The binder covered a largely helical surface of the transcriptional repressor NrdR, where a hydrophobic stretch ran between a cluster of basic residues and an acidic patch. The starting design, a 71-residue minibinder, met this surface with its second and third helices and the loop between them.

Target sequence: MHCPFCRHPDSRVVDSRTTDDGTSIRRRRQCPDCSRRFTTVETASLMVIKRSGVTEPFSRTKVISGVRKACQGRPVTEDALAQLGQRVEEAVRATGSAELTTHDVGLAILGPLQELDLVAYLRFASVYRAFDSLEDFEAAIAELREHRLPAERSGGGTCGTGTVPVPAGTAD

Starting binder: LKKIKKKYKKKLRKAAKADDFDEFNDIAFDFFGFDFDDDDDDEINRIIFRFYNAAINEALRRQQRRRRRRQ

Here is the predicted structure of the unmutated complex.
């Protein structure tokens, strides 16, 4: 690997450590020419199969970028997106598969996205769960309300727990 | 390619006008799911999310009407 400082074509590994999640190897490298040190990260290969049949490497950055688009207009931070991207990568690598489809990636995004933002979740879910009618959206919304509010209907007169559902029906 | 993106927008708008969720989802899948590439057209994204936002809002209205009828 070229030195990022003087562009010498080689470097020596002086230290290697597995990251905390065990999915990567962090290596400290030293240039033999300029003696400066830099860090690299190595990860197991994982390929994604497009619907066209073409394969490409899995990219956490592409996951984050796509979810960011689904979150347009939503109160979601870049830190939350980064954490979601990490959780998705961890989940897909935990399957042990060397290849997965774009549909598999999409399904792996749904769980973390549901925890992050329900509107973005519904936007994403309609594609990956193939909603074909308004009834499918109604069912998904109803399921989310039951899951999020098992005994928490605000019946006690205390609203403002930030409950999901969201009266967002007036959001257009 | 501009020609491909223009044809894509036309297909999305046609499916949205027809309320054809299956066709719309199939087209959007290529842009939304796997092809999280950095050169996505902002207009394409707006067409997609406008359609889904409208569907979500209508589903909320229908669910609210059902609740009132059950009372």
């Amino acid at each position: 690997m070229h030195c990022p400082f003087c562009r010498h074509p080689d470097s020596r590994v002086v230290d290697s450590r597995t990251t905390d999640d065990g999915t990567s190897i962090r290596r400290r490298r030293q240039c033999p020419d300029c003696s400066r040190r830099f860090t690299t990260v190595e990860t197991a290969s994982l390929m994604v199969i497009k619907r066209s049949g073409v394969t490409e490497p899995f990219s956490r950055t592409k996951v984050i970028s796509g979810v960011r688009k689904a979150c347009q207009g939503r109160p979601v931070t870049e830190d939350a997106l980064a954490q979601l991207g990490q959780r998705v990568e961890e989940a897909v690598r935990a399957t042990g598969s060397a290849e997965l489809t774009t549909h598999d990636v999409g399904l792996a995004i749904l769980g973390p996205l549901q925890e992050l933002d329900l509107v973005a979740y519904l936007r994403f879910a309609s594609v990956y769960r193939a909603f074909d009618s308004l009834e499918d959206f109604e069912a998904a919304i109803a399921e989310l309300r039951e899951h999020r509010l098992p005994a928490e209907r605000s019946g006690g007169g205390t609203c403002g727990t930030g409950t999901v559902p969201v009266p967002a029906g007036t959001a257009d | 390619l501009k020609k491909i993106k223009k044809k894509y927008k036309k297909k999305l708008r046609k499916a949205a006008k027809a309320d054809d969720f299956d066709e719309f989802n199939d087209i959007a899948f290529d842009f939304f799911g796997f092809d999280f590439d950095d050169d996505d057209d902002d207009e394409i994204n707006r067409i997609i999310f406008r359609f889904y936002n409208a569907a979500i809002n209508e589903a909320l209205r229908r669910q609210q009407r059902r609740r009132r009828r059950r009372q």

Every structure and binding effect described here was predicted by computation, not measured. Each round made substitutions in the template, the best design up to that point.

## Round 1: D37E

D37E was likely a wash, and the template was kept. The binder's loop lost its salt bridge to target K62, while binder F31 gained a backbone hydrogen bond to target K69. The bridge may have been dispensable, or its loss offset.

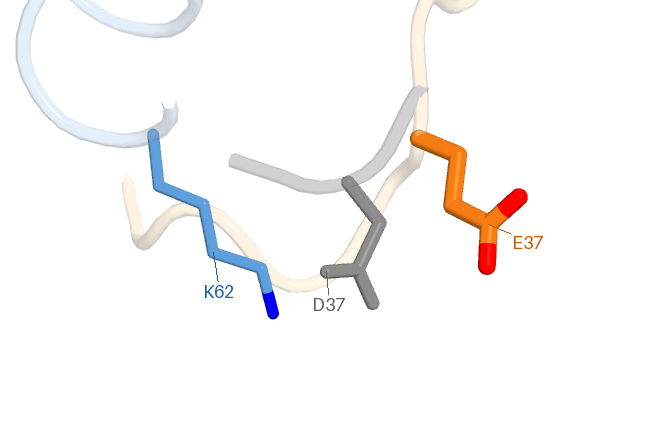
D37E beside target K62, with the old side chain gray, the new one orange and target residues blue. The close-ups each come from a single predicted structure, whose polar contacts are dashed; some don't hold up in repeat predictions, and the text doesn't count them.

## Round 2: N25T/N53Y/E58Y

Far weaker binding was computed for N25T/N53Y/E58Y, which was dropped. In the template, N25 hydrogen-bonded to the target backbone at S126 and F131, N53 bonded to target R123, and E58 lay against target L134. The variant could not be placed reliably, so lost hydrogen bonds were only a plausible cause.

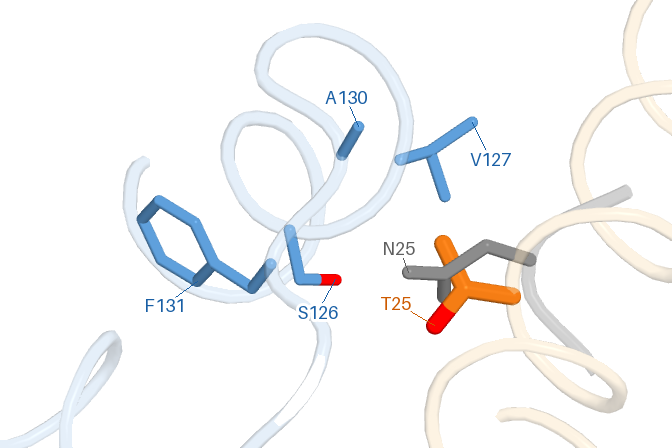
N25T laid onto the template's pose, near target S126, V127, A130 and F131.

## Round 3: F21L/F29Y/D40E

According to the prediction, F21L/F29Y/D40E bound better than the template, and it became the new one. In helix 2, Y29 kept the ring's packing against target R51, V127 and Y128 and added hydrogen bonds to T102 and the H103 backbone. Binder L21 exchanged target L134 for F131, and E40 made no lasting contact. The new hydroxyl was an attractive explanation, but its effect was not isolated.

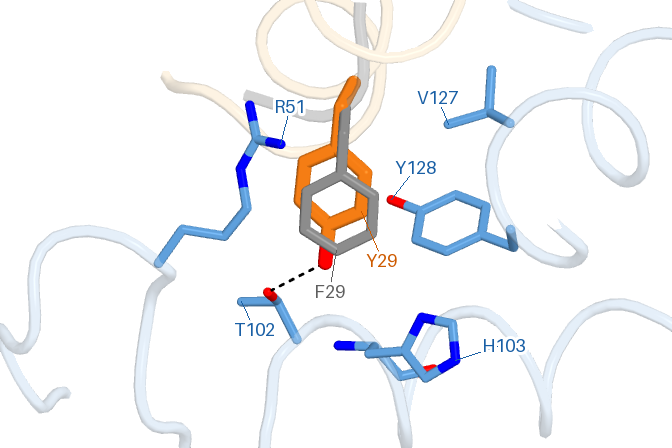
F29Y among target R51, T102, H103, V127 and Y128.

## Round 4: D35F

The D35F mutant was expected to bind far less avidly than the template and was discarded. The loop aspartate had formed a salt bridge with target K50, despite lying near target E56. With phenylalanine, no dependable binding arrangement emerged, suggesting that a large hydrophobic ring was ill suited to these charged surroundings.

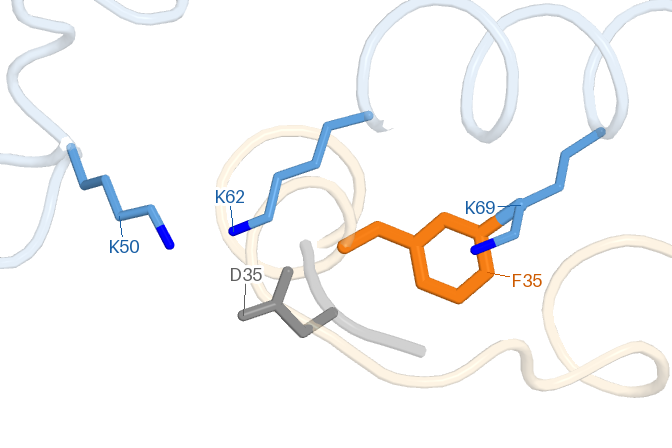
D35F with target K50, K62 and K69.

## Round 5: F49A

F49A was likely an improvement and was carried forward. The helix 3 phenylalanine had touched target K69, A70, Q72 and R123, whereas alanine reached only Q72. Binder Y52, however, gained packing against target R123 and F137, and binder L60 against target V164. Removing bulk may have let the helix settle more favorably.

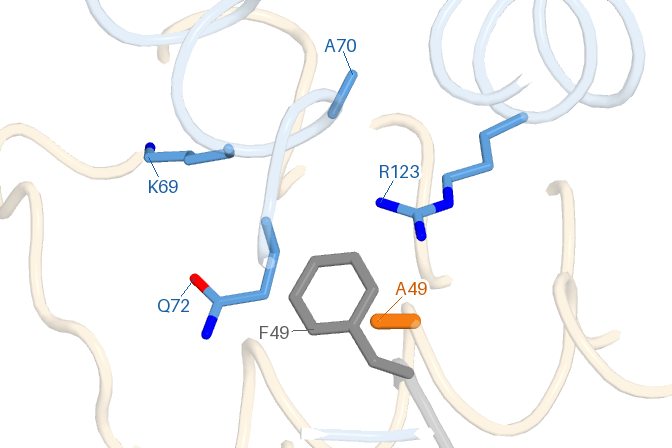
F49A facing target K69, A70, Q72 and R123.

## Round 6: F34W

Tighter binding was computed for F34W, which joined the template. The loop tryptophan retained contacts with target K62, V63, T102 and V105, extended to V48, K50, E56, F58 and S59, and hydrogen-bonded to E56. The larger indole probably filled this partly hydrophobic site more completely.

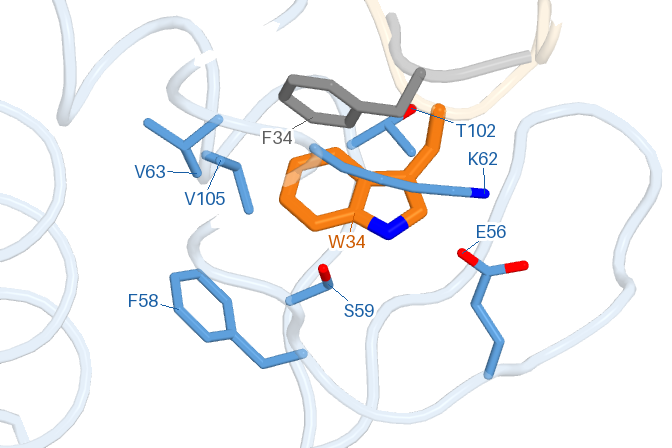
F34W among target E56, F58, S59, K62, V63, T102 and V105.

## Round 7: D30E

The D30E variant was predicted to bind much like the template and was not adopted. Either acid on helix 2 formed a salt bridge with target R51, whose flexible side chain presumably accommodated both lengths.

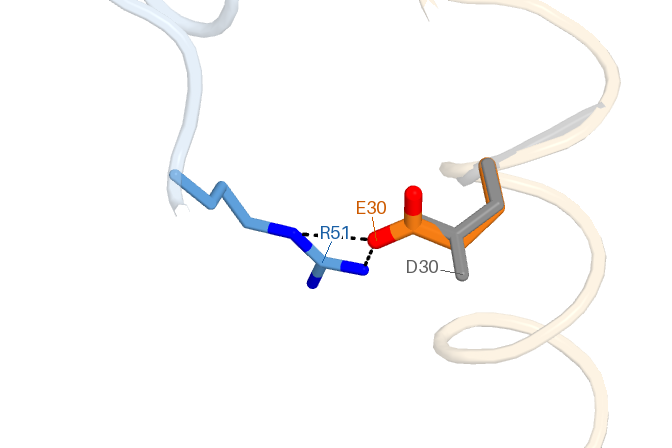
D30E beside target R51.

## Round 8: D35S/D39E/A59I

The D35S/D39E/A59I mutant was expected to bind less avidly, so the template stood. Both loop positions made marginal contact at most, before and after. In helix 3, I59 traded target F137 for I141, while binder L60 lost its packing against target I141, and binder R62 against target L134 and E138. The branched isoleucine may have displaced its neighbors, although the loop substitutions could also have contributed.

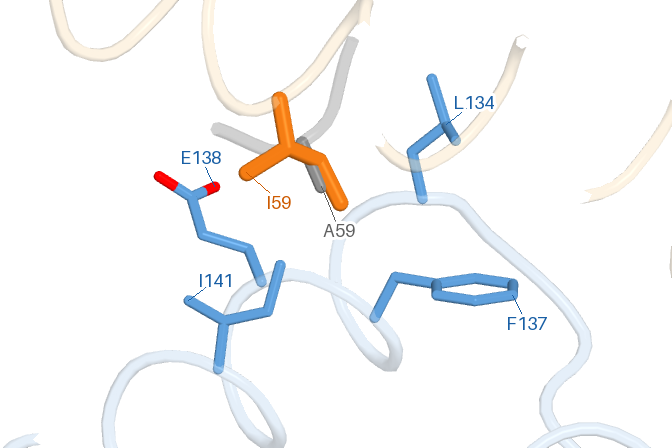
A59I with target L134, F137, E138 and I141.

## Round 9: G33P

G33P was likely a setback and was left out. Proline rested against target Y128, which glycine had only grazed, while binder D22 lost contact with target D132. The contacts did not clearly explain the result; proline may have restricted a backbone conformation that the loop needed.

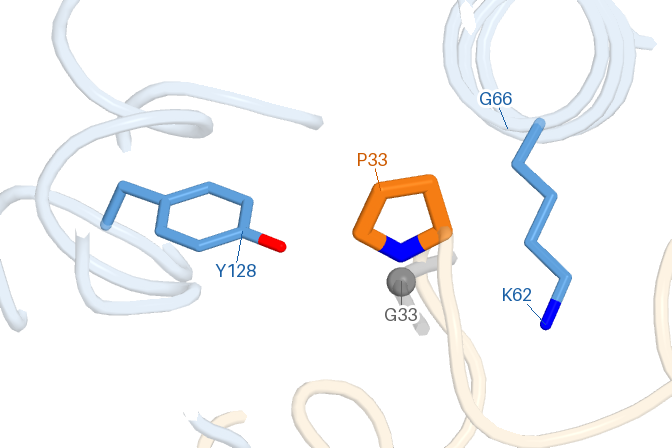
G33P near target K62, G66 and Y128.

## Round 10: R66H

Essentially unaltered binding was computed for R66H, and the template kept its arginine. A salt bridge to target E138 gave way to a glancing contact, implying that this pair, late in helix 3, contributed little.

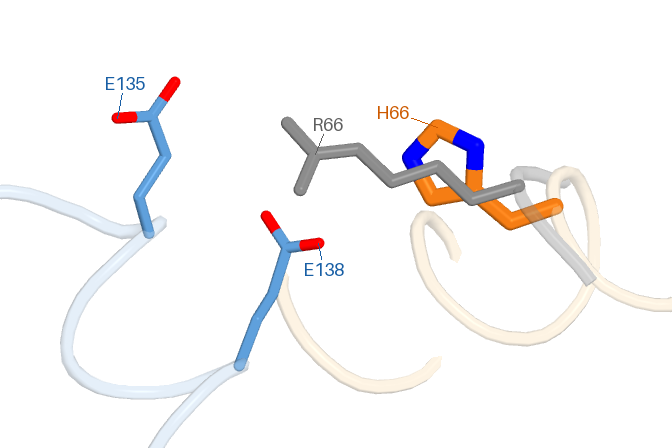
R66H with target E135 and E138.

## Round 11: N25R/F32K/R46Q

According to the prediction, N25R/F32K/R46Q bound far worse than the template, and it was rejected. Binder N25 had hydrogen-bonded to target S126 and F131, F32 had nestled against target K69, A70, F124 and V127, and R46 had brushed target Q72. The variant had no trustworthy placement. Long, positively charged side chains probably suited neither the close polar site nor the mostly hydrophobic one, but their effects could not be separated.

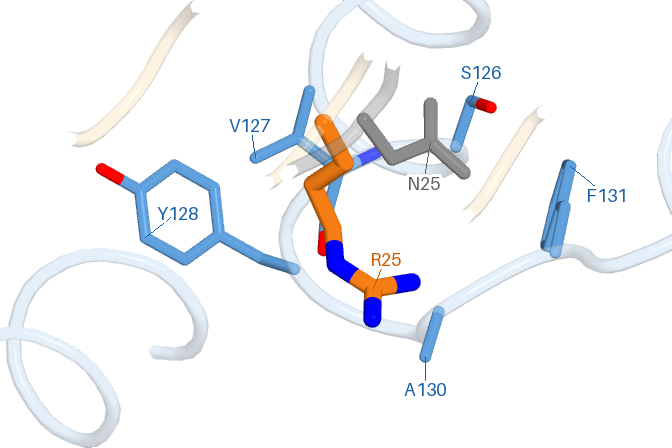
N25R laid onto the template's pose, near target S126, V127, Y128, A130 and F131.

## Round 12: L60F

The L60F mutant was expected to bind about as well as the template, which was retained. Both side chains leaned on target I141 from helix 3, and the ring found no additional steady partner.

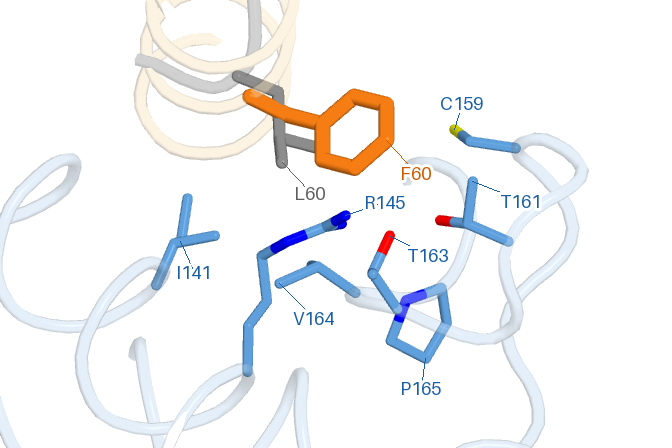
L60F with nearby target residues, including I141, R145 and V164.

## Round 13: L21H/W34E/Q64E

L21H/W34E/Q64E was likely a major setback and went no further. The broad packing of binder W34 vanished, with E34 making only a backbone hydrogen bond to target K69. Binder H21 lacked leucine's contacts with target F131 and F137, and position 64 stayed unengaged. Lost hydrophobic packing at both sites was the probable cause.

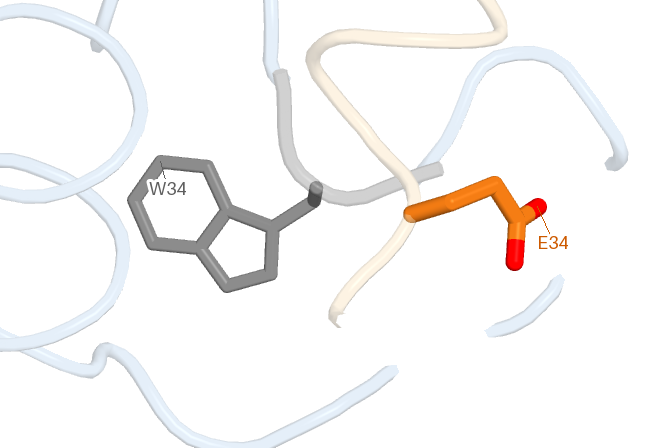
W34E with the old binder laid onto the new pose and no target residue close enough to draw.

## Round 14: L21M/Y29M/R62E

Weaker binding was computed for L21M/Y29M/R62E, leaving the template unchanged. Binder M21 preserved leucine's contacts, but M29 lost the packing and hydrogen bonds to target T102 and H103. Binder E62 lost target L134 and put a negative charge beside target E138. Either of the latter two substitutions could have accounted for the decline.

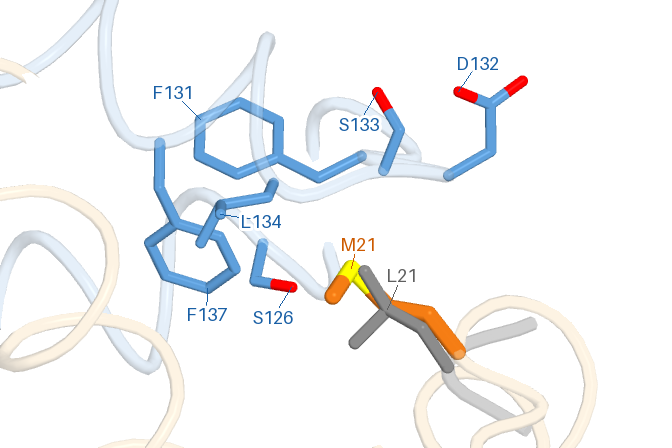
L21M among target S126, F131, D132, S133, L134 and F137.

## Round 15: F31Y

The F31Y variant was predicted to bind better than the template and replaced it. Both helix 2 residues lay against target K69 and made a backbone hydrogen bond to it, so local contacts did not explain the gain. Elsewhere, binder N53 picked up target P167, and binder D22 no longer sat close to the like charge of target D132.

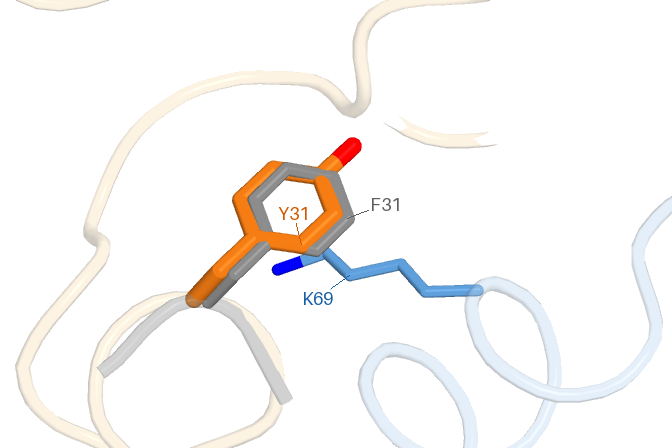
F31Y beside target K69.

## Round 16: Y29F/Y31F/W34F

The Y29F/Y31F/W34F mutant was expected to bind less avidly than the template and was not kept. Binder F29 lost the hydrogen bonds to target T102 and H103, while F31 kept tyrosine's contacts. Binder F34 gave up target V48, K50, E56, F58 and S59 for V63, G66 and I109. The outcome agreed with the single substitutions at 31 and 34 but left the role of position 29 unresolved.

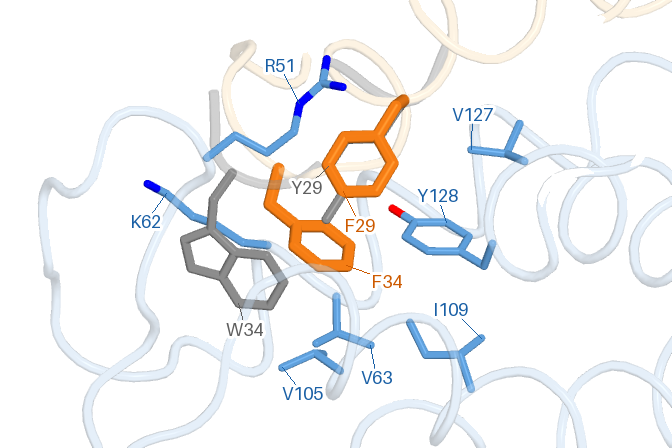
W34F and Y29F with target R51, K62, V63, V105, I109, V127 and Y128.

## The final design and the target's preferences

The best design came from round 15 and carried F21L/F29Y/F31Y/F34W/D40E/F49A. It was predicted to bind far better than the starting design, with a confidently modelled interface.

Final binder: LKKIKKKYKKKLRKAAKADDLDEFNDIAYDYFGWDFDDDEDDEINRIIARFYNAAINEALRRQQRRRRRRQ

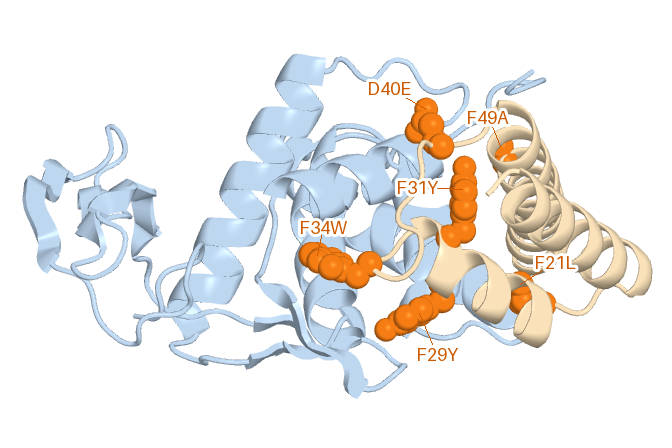
The final complex, with the target pale blue, the binder pale orange and side chains that differ from the start as orange spheres.

The predictions favored aromatic residues along binder helix 2 and the following loop. Single substitutions supported tryptophan at 34, against target V48, F58 and V105, and tyrosine at 31, beside target K69. Evidence was less direct for a hydrogen-bonding tyrosine at 29, hydrophobic residues at 21 and 32, and an asparagine at 25 to engage the target backbone, since these were varied only in combination.

On helix 3, the predictions favored alanine over phenylalanine at 49, with binder Y52, I56, A59 and L60 covering the hydrophobic stretch around target L122, F137 and I141. Charges were largely complementary: binder D26 and D30 paired with target R51, and binder R62 with target E135 and E138. The substitutions tried at binder positions 30, 37, 60 and 66 made little predicted difference.

The predictions argued against proline at binder position 33 and phenylalanine in place of the acid at 35. More tentatively, they disfavored replacing N25, putting a charge at 32 or 34, adding bulk at 59 or placing an acid at 62.